User: The target is an ABM domain-containing protein from Bacteroidota.

Target sequence: MYTHIVSFKVKEGEGITFVELQKFEELTEAKPAGLDHFHIFKDRNEKNRYFLVEYWNSKEDKDRVESSKEHHLFHEHRKLIIDQKYETYECDVII

Starting nanobody, numbered sequentially: QVQLVESGGGLVQPGRSLRLSCAASGYISSIALWAWYRQAPGKQRELVASILGSGVTTYADSVKGRFTISRDNGKNTVYLQMNSLKPEDTAVYYCNVPVKDYWGQGTQVTVSS

Predicted structure:
């Protein structure tokens, strides 16, 4: 199982908006094919720090969805409420 | 099989207001996300505002505090209230439903003395 982890700095006051946008992307009729499940974590210490952890059936599934027009349009909406500098990690599930 | 029709554009003086409407027609059960984009001559299309079915909204920094997006689900219509208009707001404004990539034909807004 392939894991994609992203660390976001969300703009002040946009925490609820960020969570609702991510839920919309992951839980709607547009649910990305090959996404198994996901979690959103809020850092207990750093204000406005959120982590998105996505579990994919394969890297191919993630790459296909990430290149889609729908996904690119969604990213434009998210860009309005996050800092543009963010960190990503590409991982395999070991256990 | 969904059509989006924008209206409410026009020529106005700086500092004035306009209200844009976008009506969805055709085969629709519900729309989870609506957006307004704009494109000025010679520029790339930019996202202006969006609204989820939950009522949660987003705004571009350039319009925050001046523009308000709203929706009437009973009429399948999204609105953009545009206050304190500036010449920089001059553009064709497009209504968009991102999930299905539905776009209207656009409505011209011109802010000029």
């Amino acid at each position: 199982m392939y894991t994609h982890i992203v660390s976001f700095k969300v703009k002040e006051g946009e925490g609820i908006t960020f969570v609702e946008l991510q839920k919309f992307e992951e839980l709607t009729e547009a649910k990305p094919a090959g996404l198994d499940h996901f979690h959103i974590f809020k850092d207990r210490n750093e204000k406005n720090r959120y982590f998105l952890v996505e579990y994919w059936n394969s890297k191919e599934d993630k790459d296909r969805v990430e290149s889609s027009k729908e996904h690119h349009l969604f990213h434009e909406h998210r860009k309005l409420i996050i800092d543009q500098k963010y960190e990503t990690y590409e991982c395999d599930v070991i256990i | 099989q969904v059509q989006l029709v924008e209206s409410g554009g026009g020529l106005v003086q700086p500092g004035r207001s306009l209200r844009l409407s976008c009506a969805a027609s055709g085969y629709i059960s519900s729309i989870a996300l609506w957006a307004w984009y704009r494109q000025a001559p010679g520029k790339q299309r930019e996202l202006v505002a969006s609204i989820l079915g939950s009522g949660v909204t987003t705004y571009a920094d350039s319009v925050k505090g001046r523009f308000t997006i709203s929706r009437d689900n009973g009429k399948n219509t999204v609105y953009l209230q545009m206050n304190s208009l500036k010449p920089e707001d001059t553009a064709v404004y497009y209504c968009n439903v991102p999930v299905k990539d539905y776009w209207g034909q656009g409505t011209q807004v011109t802010v000029s003395s």

All structures and outcomes here are model predictions, so experiments could show something different.

Binder L52, in CDR2, packs against target E20, L21 and F24. Predict what L52V does to engagement.

Model: Probably weaker engagement. The mutant has no reliable pose, but valine may be too short to span those helical residues.

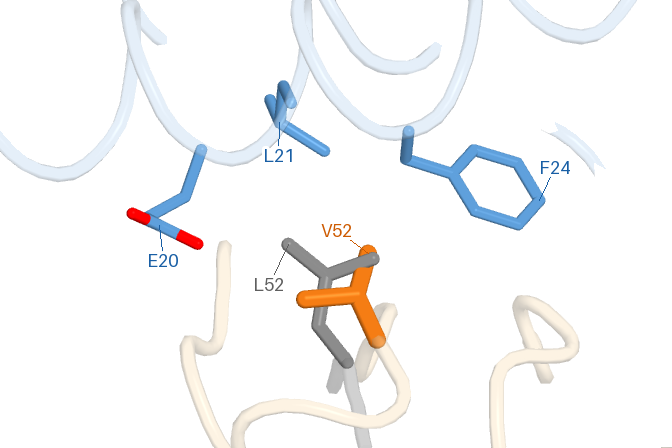
L52V beside target E20, L21 and F24, with the old side chain gray, the new one orange and target residues blue. Throughout, dashed lines are the polar contacts of just the one model drawn; the text follows the consensus of the predictions, so the two can differ.

User: Binder L33, in CDR1, rests on target F24 and H77, while S50, in CDR2, hydrogen-bonds to that histidine. Which binds more tightly, L33P with S50G or the incumbent?

Model: The incumbent is predicted to. The mutant's placement is uncertain. Proline may distort the backbone and glycine lacks serine's hydroxyl, so either could be responsible.

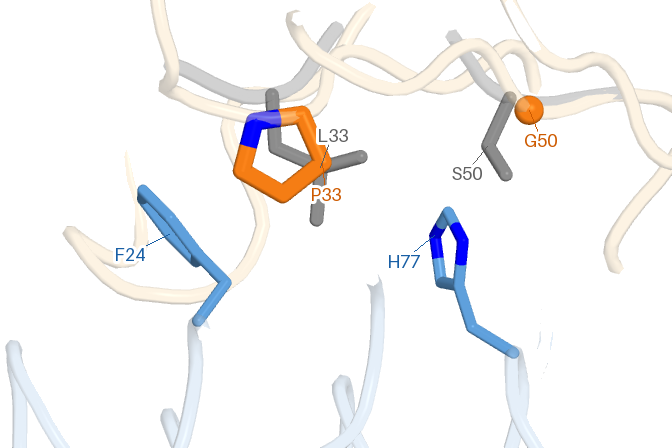
L33P and S50G with target F24 and H77.

User: Does L33T with T57H make a weaker binder? Besides that same leucine, it replaces a CDR2 threonine that grazes target T17.

Model: Yes, a far weaker one in the prediction, with no dependable pose. Threonine may cover target F24 poorly, though T57H could contribute.

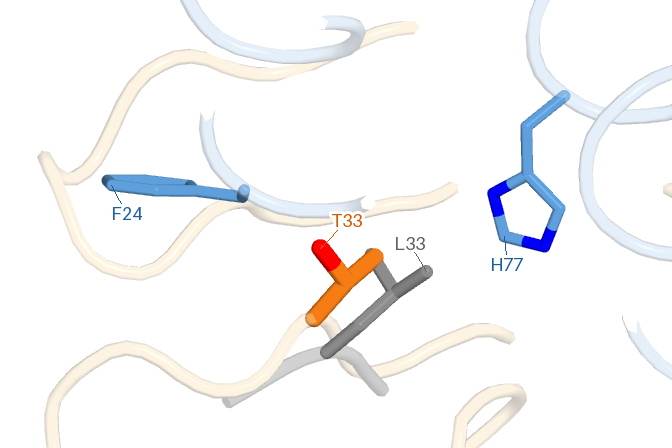
L33T with target F24 and H77.

User: If we make L52S, replacing the leucine on target E20, L21 and F24, do we lose affinity?

Model: Yes, predicted affinity falls sharply. No convincing complex emerges; a small, polar serine probably leaves the greasy patch uncovered.

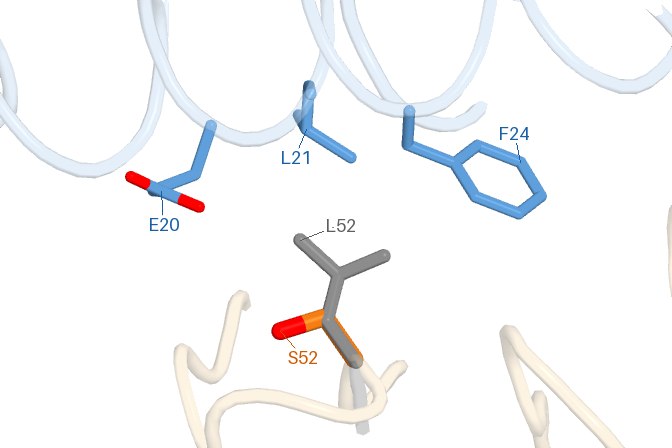
L52S, laid onto the incumbent's pose, with target E20, L21 and F24.

User: How does L33Q with V56S compare with the incumbent? L33 contacts target F24 and H77, and V56, in CDR2, contacts target T17 and E20.

Model: It falls far short in predicted affinity and has no trustworthy pose. Both changes trade hydrophobic groups for polar ones, and their effects cannot be separated.

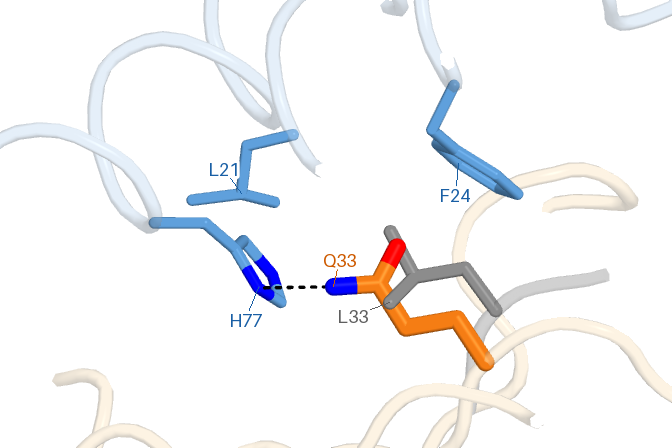
L33Q with target L21, F24 and H77.

User: What is the effect of L52K with T57S? L52 lies against target E20, L21 and F24, and T57 just brushes target T17.

Model: Negative, by prediction. The pose is unresolved, with no evidence that lysine pairs with target E20. Its charge may suit the hydrophobic neighbors poorly, though T57S is not tested alone.

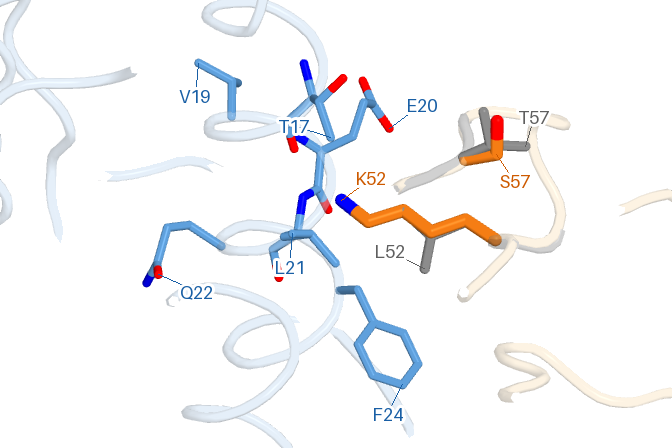
L52K and T57S, laid onto the incumbent's pose, with target T17, V19, E20, L21, Q22 and F24.

User: Binder T58, in CDR2, packs against target I81. What should T58Y do to engagement?

Model: Probably weaken it. The mutant cannot be placed reliably, but tyrosine's ring may be too bulky here.

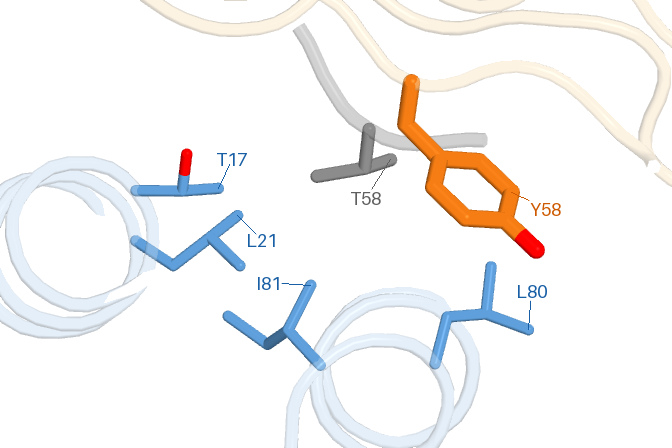
T58Y with target T17, L21, L80 and I81.

User: Binder A35, in CDR1, sits at the fringe of target H77, and L52 covers target E20, L21 and F24. Which binds more tightly, A35F with L52I or the incumbent?

Model: The incumbent, by a wide predicted margin. The mutant's pose is uncertain. Phenylalanine might crowd the interface, or isoleucine's earlier branching might spoil the fit.

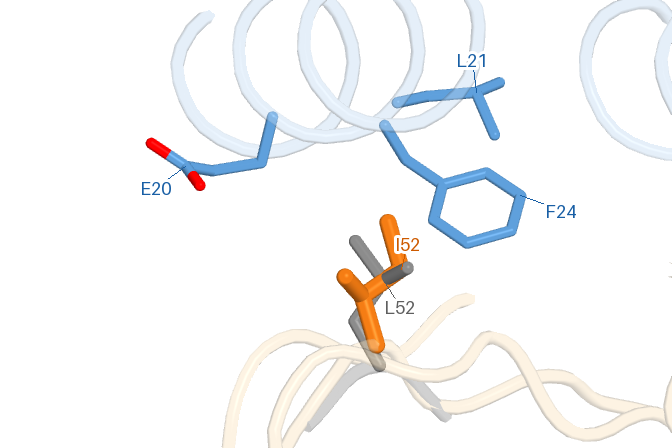
L52I with target E20, L21 and F24.

User: Is the binder weaker with L33N and Y59I? L33 meets target F24 and H77, while Y59, in CDR2, skims target L80.

Model: Yes, much weaker as modelled, with no credible pose. Losing leucine's packing is again plausible, but Y59I may share the blame.

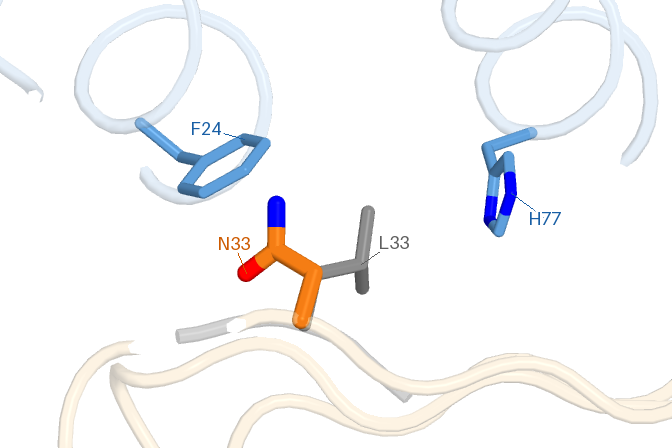
L33N, laid onto the incumbent's pose, with target F24 and H77.

User: Binder V56 touches target T17 and E20. Do we lose affinity with V56I?

Model: No, predicted affinity is about the same, and the incumbent stays. Isoleucine keeps both contacts, and binder W103 picks up target L73. The extra carbon apparently adds little.

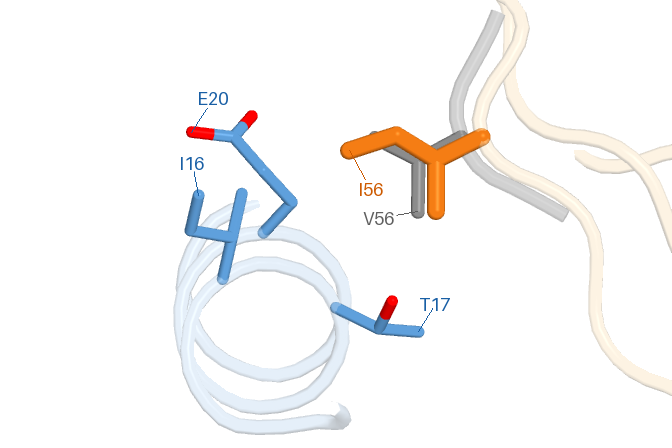
V56I with target I16, T17 and E20.

User: Binder P98, in CDR3, makes only glancing contact with target E70, L73 and H77. How does P98L compare with the incumbent?

Model: It far outperforms it in predicted affinity and becomes the incumbent. Leucine packs against target F24, E70, L73 and F74, probably filling a largely hydrophobic space that proline leaves open. Binder W103 gains target L73, while binder A32 leaves target F24 and binder D61 loses its salt bridge to target K11.

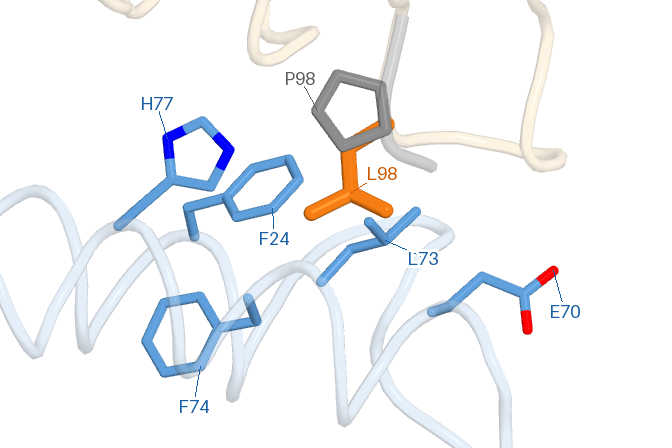
P98L with target F24, E70, L73, F74 and H77.

User: What does V56L do in place of the valine on target T17 and E20?

Model: Nothing, roughly, in the prediction, so valine stays. Leucine keeps target E20 and trades T17 for I16, suggesting that this position accepts several aliphatic shapes.

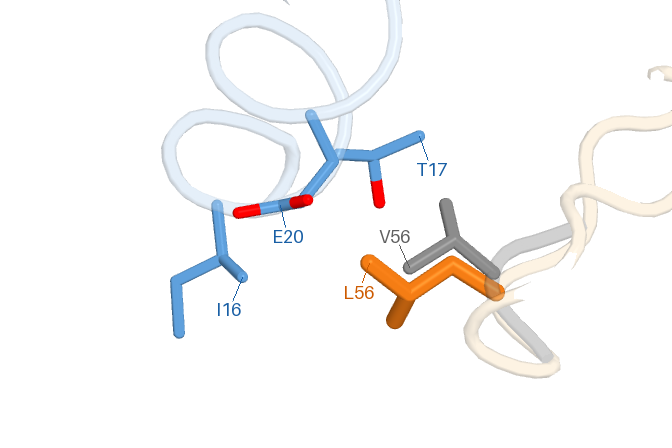
V56L with target I16, T17 and E20.

User: In CDR1, I31 touches target T28, and L33 touches target F24 and H77. Predict engagement after I31Y with L33Y.

Model: Probably far weaker. No reliable pose emerges. Either ring could be too large for its space.

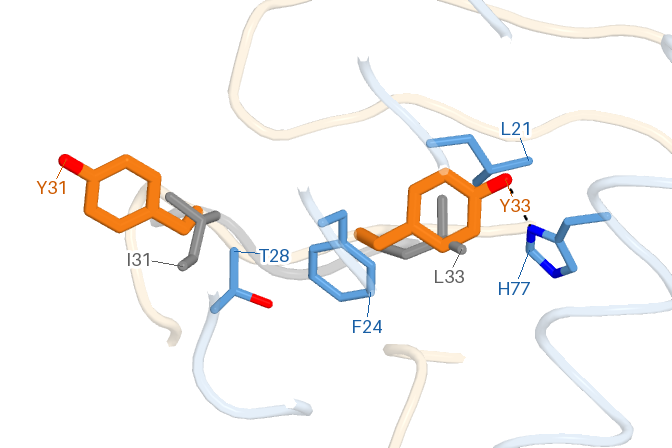
I31Y and L33Y with target L21, F24, T28 and H77.

User: In CDR3, L98 packs against target F24, E70, L73 and F74, and V99 now touches target E29. Which binds more tightly, L98N with V99R or the incumbent?

Model: The mutant is predicted to, and both changes carry forward. N98 keeps only target F24, but R99 reaches F24, E70, L73 and F74, retains E29, and forms salt bridges with E25 and E29. Arginine seems to take over leucine's packing while adding charge pairing, though neither change is tested alone. In the framework, Y37 gains target L73 and L47 loses target E76.

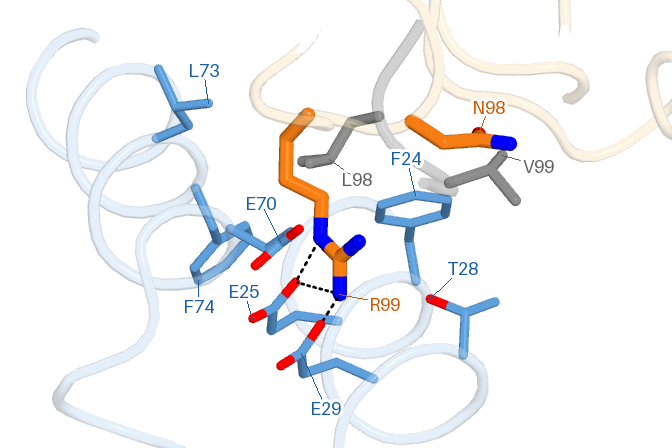
L98N and V99R, with the old binder laid onto the new pose, beside target F24, E25, T28, E29, E70, L73 and F74.

User: Does L33K alone, replacing the leucine on target F24 and H77, weaken the binder?

Model: Yes, greatly, according to the prediction. Lysine keeps both contacts and hydrogen-bonds to target H77, as does binder T58, and the D61 bridge to target K11 returns. However, binder Y37 loses its hydrogen bond to target E76, and R99 its bridge to target E29. Burying a charge beside F24 may cost more than the new bonds repay.

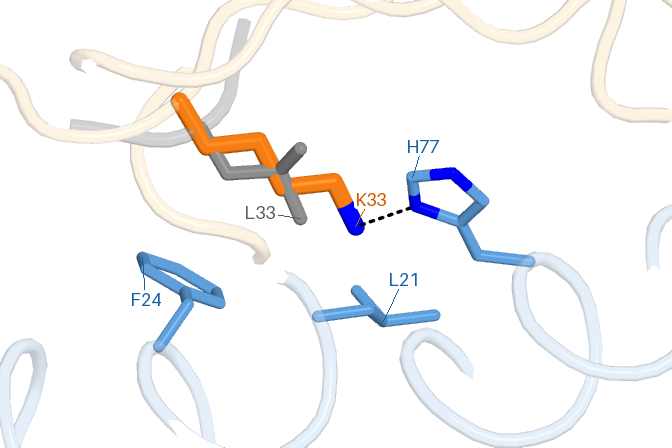
L33K with target L21, F24 and H77.

User: Binder I31 now has no consistent target contact, and T58 rests on target L80 and I81. Do we lose affinity with I31T and T58I?

Model: No, we gain predicted affinity, and this becomes the incumbent. T31 touches target T28 and hydrogen-bonds to E29, while I58 adds target T17 and L21 to its contacts. Binder N98 gains target E29, though R99 loses its bridge there and Y37 leaves target L73. The new hydrogen bond, the broader hydrophobic packing or both could explain the gain.

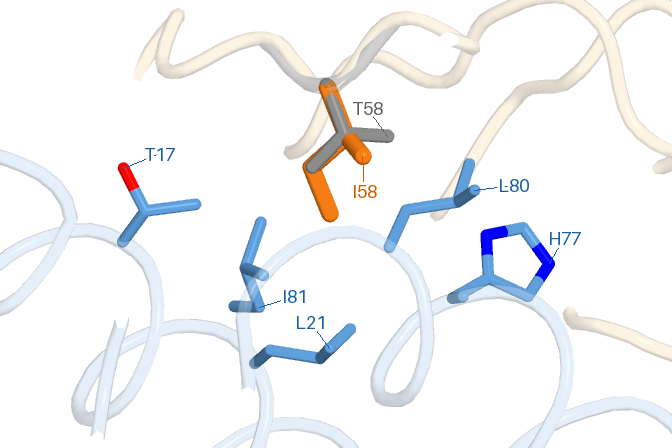
T58I with target T17, L21, H77, L80 and I81.

User: How does L52N, replacing the leucine on target E20, L21 and F24, compare with the incumbent?

Model: It falls short in predicted affinity. Asparagine only grazes target E20. Binder Y37 regains target L73 but loses its hydrogen bond to E76, and T31 leaves target T28. As with the other changes at 52, leucine's reach and greasy shape seem hard to replace.

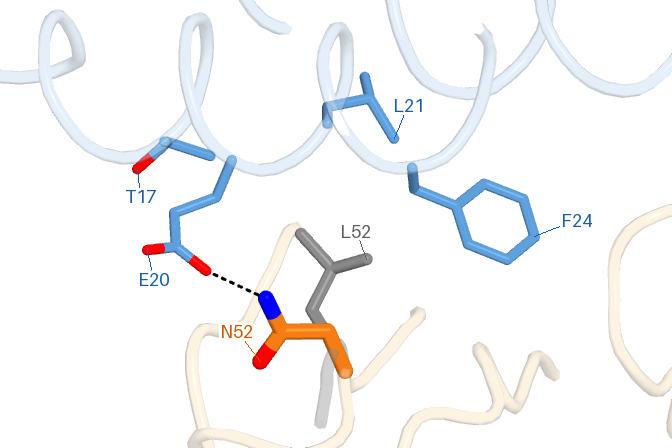
L52N with target T17, E20, L21 and F24.

User: Binder I58 packs against target T17, L21, L80 and I81, and D101, in CDR3, forms a salt bridge with target K69. What is the effect of I58Q with D101Q?

Model: Negative, and strongly so in the prediction. Q58 keeps only target T17 and L21, while Q101 gives up K69 and touches target E70. Hydrophobic packing and a charge pair disappear together, so their shares are unknown.

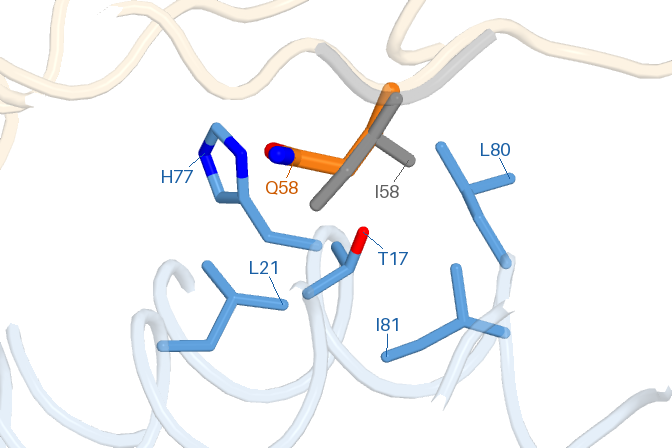
I58Q with target T17, L21, H77, L80 and I81.

User: Which design is best overall, and what does this target want?

Model: The best carries I31T, T58I, P98N and V99R relative to the start. Its predicted binding is far better, and its interface is modelled with confidence.

Final sequence: QVQLVESGGGLVQPGRSLRLSCAASGYISSTALWAWYRQAPGKQRELVASILGSGVTIYADSVKGRFTISRDNGKNTVYLQMNSLKPEDTAVYYCNVNRKDYWGQGTQVTVSS

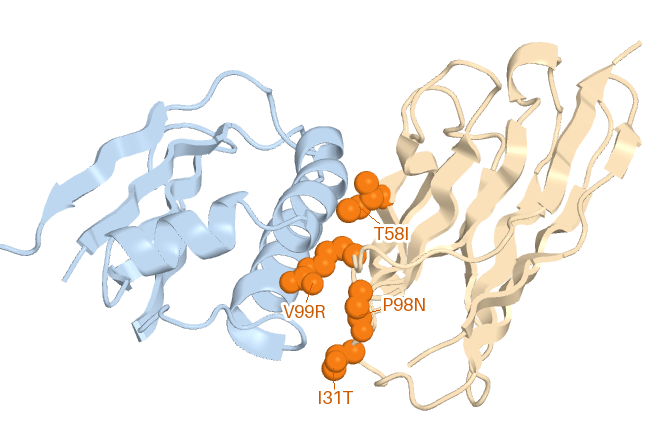
The final complex, with the target pale blue, the binder pale orange and side chains that differ from the start as orange spheres.

The predictions favor well-fitted aliphatic side chains against the target's helices: binder L33 on F24 and H77, L52 on E20, L21 and F24, and I58 on T17, L21, L80 and I81. CDR3 does best when it covers target F24, E70, L73 and F74, with leucine at 98 or, better, asparagine at 98 alongside arginine at 99. Position 56 accepts valine, isoleucine or leucine.

Around that core, the favored design pairs binder R99 with target E25 and D101 with K69, and hydrogen-bonds binder S29 and T31 to target E29, Y37 to E76, and S50 to H77, though none of these bonds is tested in isolation.

The predictions argue against tyrosine at 58, lysine at 33, and smaller or polar residues at 52. Every mutant that replaces L33 or L52 fares worse, although many carry a second change, so both leucines are best kept.